The target was a transcriptional repressor from Actinomycetota, or possibly one domain of it. The site lay across helices, strands and the loops between them, and the binder was a 124-residue nanobody.

Target sequence: MSRSNPRVLNTLERAGGFASAQEIYRLMQREGESIGLTTVYRSLQSLASEKIVDILRRDDGEAIFRLCGGAHHHHLVCKGCGDTVEIEGGEVEKWAKVIAEEYGFRDVGHTAEIFGLCEKC

Starting nanobody: EVQLVESGGGLVRAGGSLRLSCAASLRTSSLILFAMGWFRQDPGKEREFVAAIDWIIGTTSYPDSVKGRFTISKDNARNAVYLQMNNLKPEDTAVYYCAVEVMDEEEDKIYSYWGQGTQVTVSS

In silico complex, binder last:
């Protein structure tokens, strides 16, 4: 996995787990990333080949990339300053799997965000 | 900088089959084929997405209106895509356009190119 893949994946997660490559590129540019549009596309293709994301098409034919179940979706977010930390969500993952199995769902994913005030706020 | 050659349209009775072909000629070595697909359009209406295939991974996509009846495939050596259309219905009558997406890494851009279109007519 290239160094671009984690940043592109994180951006897709923050975009709600469902975005076009153009949308991901624009978000990364606004955050000051020096990444090219074709590099974003290559990263998304790489993630898709590893089954980390799906490639879908809208009714107009635009390619949309969606997080597959099991990707990291867990963040700790400061309500004061917006600082965000990716966290391990092992217990949440276990609970989500149990619930999905109980109701007969397959191909499940989830997100979990914890909001609070960081030490500096 | 991309030329598309479409073929395979025609007149067929409902329930019949047709196979469309499209070959892309990339005129510069900096262009990389990213995806190919098909759209269709009735006069006076907007173009409708019909099928797409990602060039590297080979993932295929279809709208519900054709899923199960249409199959897209590719030939990497020829930069060609094929659309097998089975169980054709009168509402499939349209001009079918081949489309290609290419990456230009030197310019850091993605481009789309369209074919001239080929008529498919499905009679009752």

Both chains were numbered sequentially, without an antibody scheme. The site included the target's helical Leu37, Thr38, Tyr41, Arg42 and Gln45 and its strand residues Ile55 and Arg57. All structures and effects on binding were computed from predicted interfaces, not measured. Replacements were made in the best nanobody so far, termed the template.

Trial 1 combined E101D, D108L, K109R and I110P in CDR3. The binder's Glu101 had formed a salt bridge with target Arg57, Asp108 had hydrogen-bonded to target Leu37 and Thr38, Lys109 had grazed Thr38, and Ile110 had rested on target Leu37 and Tyr41. Taken together, these appeared in the model to disfavor binding strongly. No reliable pose emerged. Leucine cannot make aspartate's side-chain hydrogen bonds, and proline may have distorted the loop.

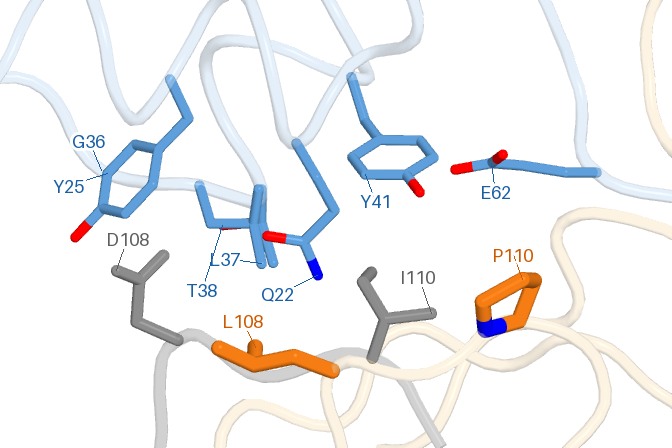
D108L and I110P on the template's pose near target Leu37, Thr38 and Tyr41, with old side chains gray, new ones orange and target residues blue. Only one of the repeated predictions is pictured each time, with dashes for its possible hydrogen bonds; only those that persist from model to model count as bonds in the text.

Trial 2 paired A52L in CDR2 with D104R in CDR3. The binder's Ala52 had lain against target Arg57, and Asp104 had brushed target Thr38. The variant's predicted affinity decreased sharply, and its placement became uncertain. Leucine may have crowded Arg57, or the charge reversal may have suited this arginine-bearing site poorly.

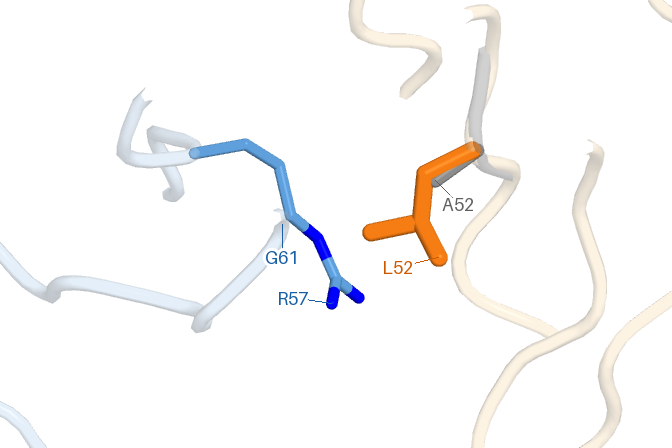
A52L on the template's pose, beside target Arg57 and Gly61.

Trial 3 introduced F34I, A52R, I56G and S61R. In the binder, Phe34 had covered target Tyr41 and Gln45, Ile56 had skimmed Gln45, and Ala52 and Ser61 had flanked target Arg57. This variant was dropped, being predicted to bind far worse. It had no dependable pose, plausibly because Arg57 repelled the incoming arginines.

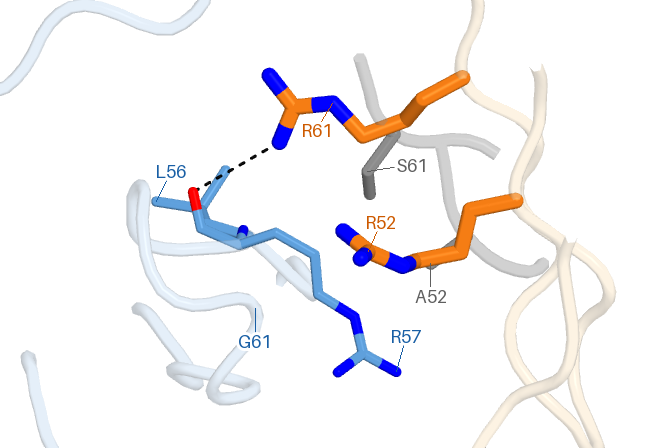
A52R and S61R near target Leu56, Arg57 and Gly61.

Trial 4 made F34S in CDR1, where phenylalanine had met target Tyr41 and Gln45, and D104Y at the edge of target Thr38. Placed in the template, the pair shifted predicted binding very unfavorably. The complex could not be modelled with confidence. Serine probably offered too little nonpolar surface to Tyr41, although D104Y may have contributed.

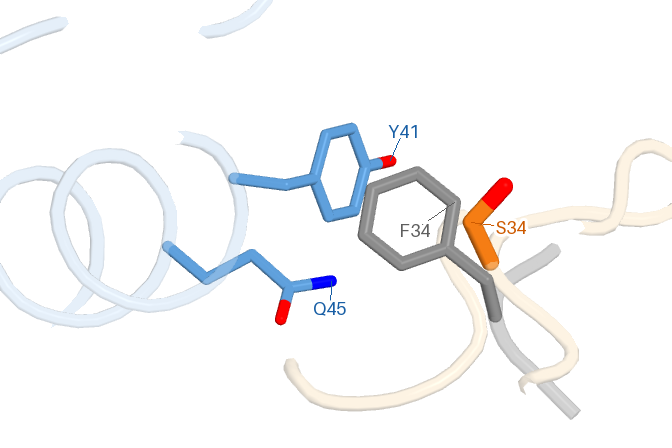
F34S beside target Tyr41 and Gln45.

Trial 5 joined F34I, again facing target Tyr41 and Gln45, with D54E in CDR2, where aspartate had touched target Ile55 and paired with target Arg57. Under these replacements, predicted affinity moved upward, and the variant became the template. The binder's Ile34 retained Tyr41, while Glu54 kept both of its predecessor's partners. The longer acid may have reached Arg57 more comfortably, but neither replacement was tested alone.

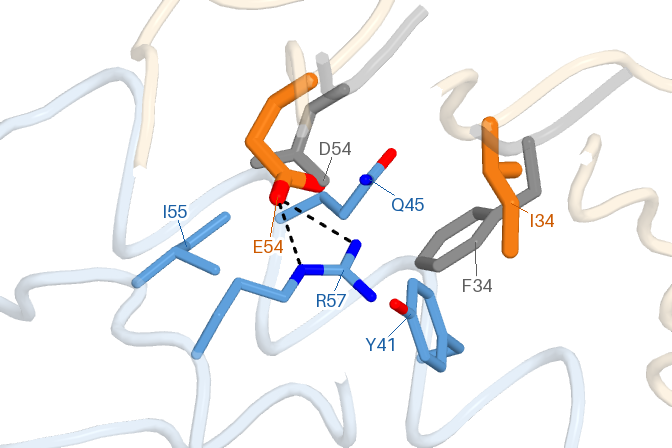
D54E and F34I with target Tyr41, Gln45, Ile55 and Arg57.

Trial 6 applied I56S, at a slight contact with target Gln45, and E101L, at the salt bridge to target Arg57. Were they adopted, the model indicated, the target would be held much more weakly. The binder's Ser56 remained peripheral, Leu101 only grazed target Tyr41 and Arg57, and binder Glu105 left target Arg42. Losing the bridge without gaining packing may have been the cost.

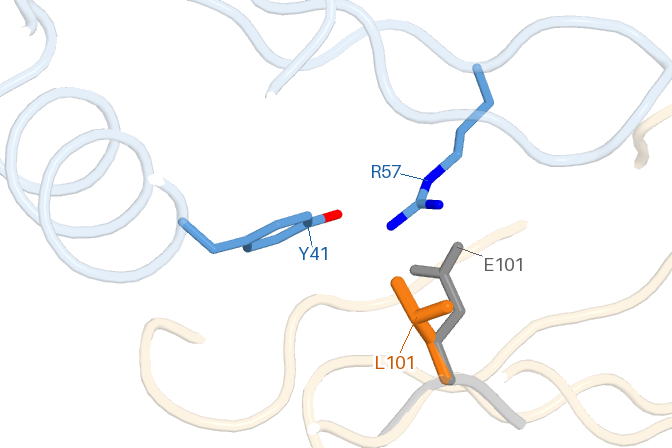
E101L between target Tyr41 and Arg57.

Trial 7 tested E54N and D108T. The binder's Glu54 had paired with target Arg57, and Asp108 had hydrogen-bonded to the backbone of target Leu37 and Thr38. As a pair, they appeared to disfavor computed binding heavily, leaving no trustworthy pose. Both removed negative charge, which presumably weakened these polar anchors.

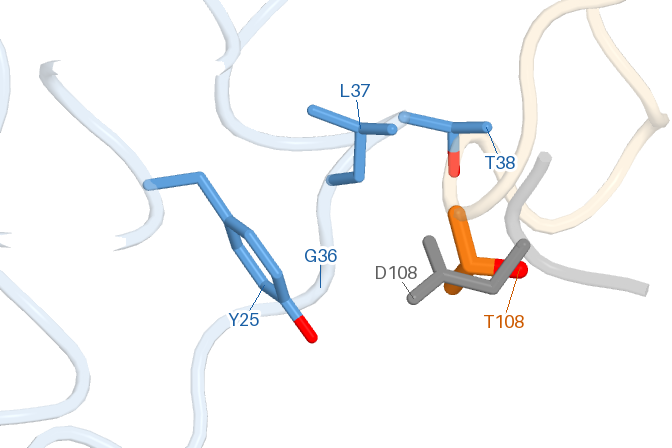
D108T on the template's pose, near target Gly36, Leu37 and Thr38.

Trial 8 brought in D108W and I110Y, where the binder's aspartate had engaged target Gly36, Leu37 and Thr38 and its isoleucine had contacted target Leu37 and Tyr41. Modelled affinity fell steeply, and the nanobody found no clear position. Tryptophan was probably a poor substitute for a small acid accepting backbone hydrogen bonds.

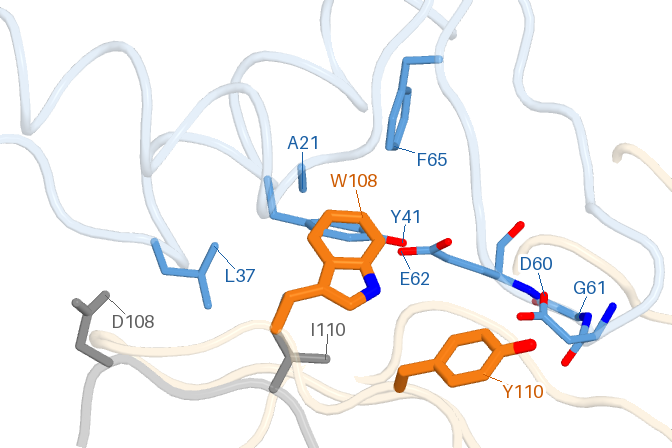
D108W and I110Y on the template's pose, near target Leu37 and Tyr41.

Trial 9 combined L33I, I56F, I57Y and I110L. The binder's Leu33 had lacked a steady partner, Ile56 had brushed target Gln45, Ile57 had touched target Ala48 and Ile55, and Ile110 had met target Leu37 and Tyr41. The variant was predicted to bind better and was kept as the template. In a shifted pose, binder Phe56 spread over target Tyr41, Arg42 and Gln45, its backbone hydrogen-bonding to Gln45. Binder Tyr57 lay along target Gln45, Ser46 and Ser49, Leu110 kept Tyr41, and Ile33 made no lasting contact. Broader coverage of the helix by the aromatic rings was a likely reason.

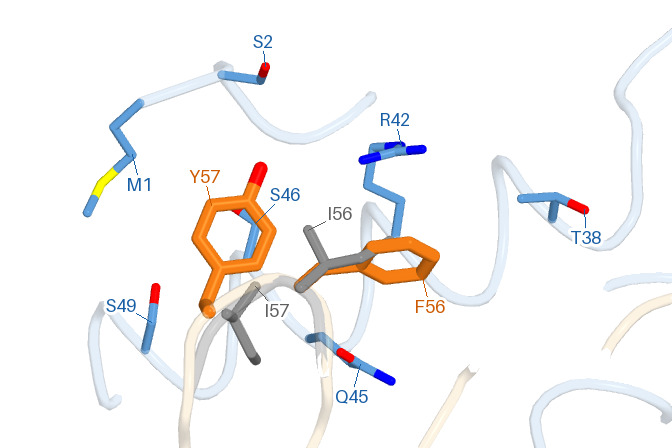
I57Y and I56F near target Arg42, Gln45, Ser46 and Ser49, with the old binder laid onto the new pose.

Trial 10 made F56E, removing the ring from target Tyr41, Arg42 and Gln45, and M103L, where methionine had contacted target Leu37, Thr38 and Tyr41. In the template, these shifted predicted binding unfavorably. The binder's Glu56 scarcely reached Gln45, and Leu103 kept only Leu37 and Thr38. Although binder Glu101 gained a hydrogen bond to Tyr41, this apparently did not offset the lost packing.

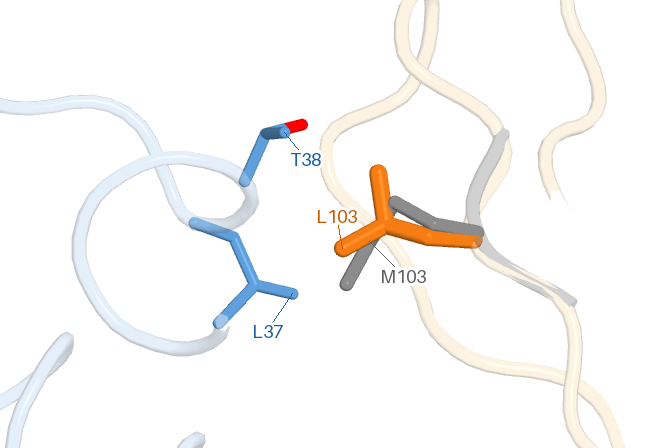
M103L beside target Leu37 and Thr38, with the old binder laid onto the new pose.

Trial 11 paired A35N with W55Y. The binder's Ala35 had sat at the fringe of target Arg57, and the backbone of Trp55 had hydrogen-bonded to target Gln45. Computed affinity moved far downward. Both new residues preserved these relationships, so the contacts did not explain the loss.

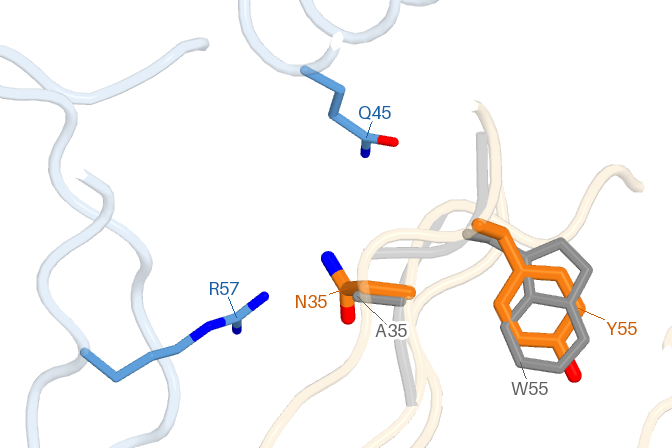
W55Y and A35N with target Gln45 and Arg57.

Trial 12 introduced F56R, at the ring covering target Tyr41, Arg42 and Gln45, and E105N, where glutamate had hydrogen-bonded to target Thr38. With these adopted, the target was expected to be held far more weakly. The binder's Arg56 came close to Arg42, and Asn105 only skimmed Thr38. Charge repulsion probably compounded the loss of packing and hydrogen bonding.

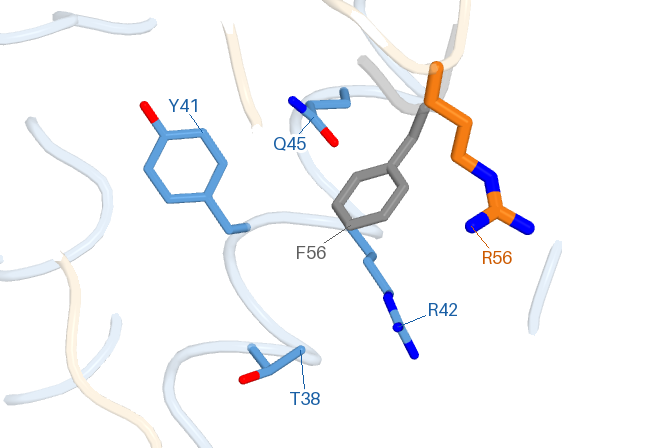
F56R near target Tyr41, Arg42 and Gln45.

Trial 13 comprised A35S, E54D, Y57I and L110M. The binder's Ala35 had grazed target Arg57, Glu54 had bonded to target Gln45 and Arg57, Tyr57 had lain on target Gln45, Ser46 and Ser49, and Leu110 on target Tyr41. Collectively, the replacements appeared to disfavor predicted binding greatly. The pose shifted, and binder Asp54 kept only target Ile55. Binder Ser35 stayed marginal, Ile57 traded Ser46 for target Ala48, and Met110 added target Leu37. The shorter acid may have been unable to span Gln45 and Arg57.

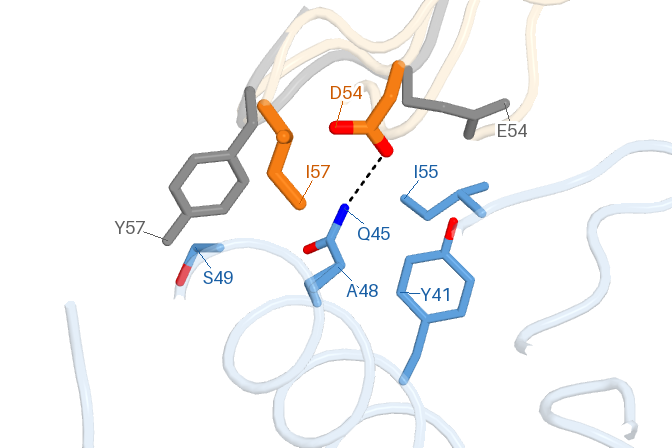
Y57I and E54D near target Gln45, Ala48, Ser49 and Ile55, with the old binder laid onto the new pose.

Trial 14 tested A52V, E54L, E101R and L110M. The binder's Ala52, Glu54 and Glu101 had all engaged target Arg57, and Leu110 had touched target Tyr41. Predicted affinity decreased drastically, with no credible pose. Removing both acids and adding a positive charge probably made the surface inhospitable to Arg57.

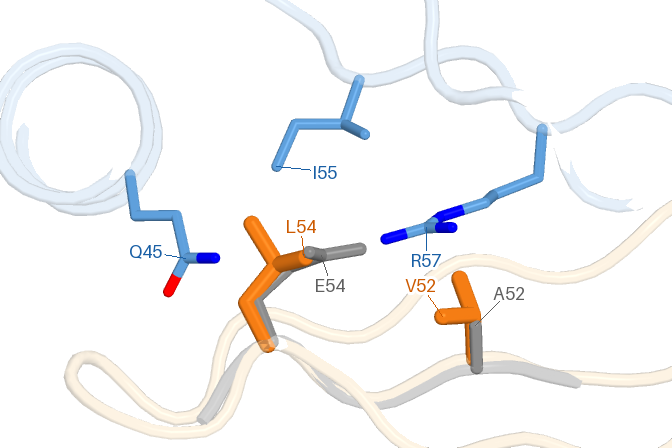
E54L and A52V on the template's pose, near target Gln45, Ile55 and Arg57.

Trial 15 combined A35S, at the margin of target Arg57, with M103V, where methionine had rested on target Leu37, Thr38 and Tyr41. Predicted to bind better, this variant was retained as the template. The binder's Ser35 now hydrogen-bonded to Arg57, and Val103 kept Leu37 and Tyr41, while Asp108 and Leu110 reached target Tyr25 and Gln22, respectively. The smaller valine may have let CDR3 settle closer. The serine's bond, absent in trial 13, seemed to depend on its surroundings.

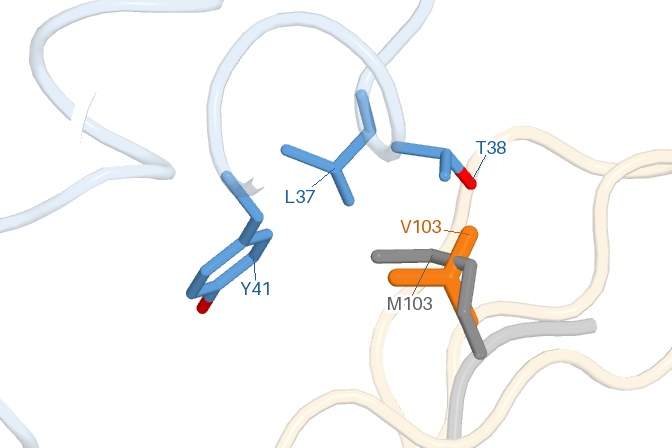
M103V beside target Leu37, Thr38 and Tyr41.

Trial 16 made E101W, at the salt bridge to target Arg57, and L110V, facing target Gln22 and Tyr41. These left predicted binding about where it was, and the template stood. The binder's Val110 kept both partners, Trp101 met target Gly61, and framework Arg47 hydrogen-bonded to the backbone of target Asp59. The new contacts may have compensated for the bridge, which was evidently dispensable here.

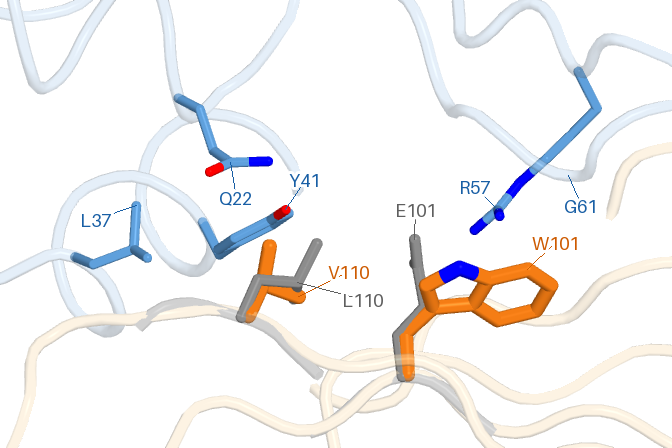
L110V and E101W with target Gln22, Tyr41, Arg57 and Gly61.

Trial 17 paired Y57H with L110Y. The binder's Tyr57 had followed target Gln45, Ser46 and Ser49, and Leu110 had contacted target Gln22 and Tyr41. Modelled affinity did not move appreciably, so neither was carried forward. All these contacts persisted, suggesting that another polar ring sufficed at position 57 and that position 110 had room to spare.

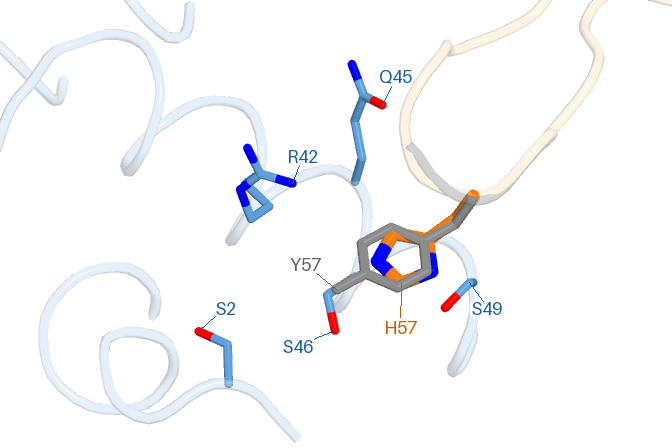
Y57H along target Gln45, Ser46 and Ser49.

Trial 18 applied F56S and Y57I to the binder's rings along the target helix from Tyr41 to Ser49. Were they adopted, the predicted hold on the target would be much weaker. The binder's Ser56 hydrogen-bonded to target Gln45, but Ile57 touched only Ser49, and the backbone of binder Trp55 lost its bond to Gln45. The serine apparently could not make up for the missing aromatic surface.

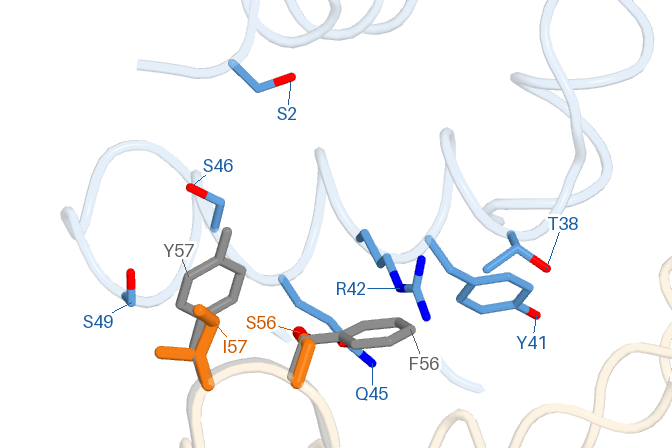
Y57I and F56S near target Tyr41, Arg42, Gln45, Ser46 and Ser49.

The best design was the variant from trial 15, carrying L33I, F34I, A35S, D54E, I56F, I57Y, M103V and I110L. Its interface was modelled with confidence, and it was predicted to bind far better than the starting nanobody.

Final nanobody: EVQLVESGGGLVRAGGSLRLSCAASLRTSSLIIISMGWFRQDPGKEREFVAAIEWFYGTTSYPDSVKGRFTISKDNARNAVYLQMNNLKPEDTAVYYCAVEVVDEEEDKLYSYWGQGTQVTVSS

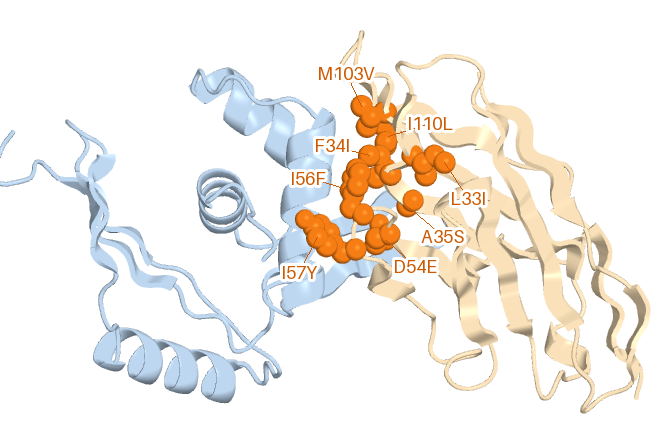
The whole final complex, with the target pale blue, the binder pale orange and side chains differing from the start as orange spheres.

Because replacements were always grouped, the preferences of individual positions remained inferences. Around target Arg57, the predictions favored glutamate at binder position 54, long enough to reach target Gln45 too, with small residues at 35 and 52. Binder Glu101 added a salt bridge, although tryptophan was tolerated there. Along the target helix, they favored phenylalanine at binder position 56, a polar ring at 57, and branched nonpolar residues at 34 and 103 against target Tyr41. Near target Leu37 and Thr38, they favored keeping binder Asp108 and Glu105 as hydrogen-bond partners, while position 110 accepted leucine, valine or tyrosine. The changes to avoid, on these predictions, were positive charge facing target Arg42 or Arg57, loss of the acids at binder positions 54 and 108, and removal of the aromatic cover that CDR2 laid over the helix.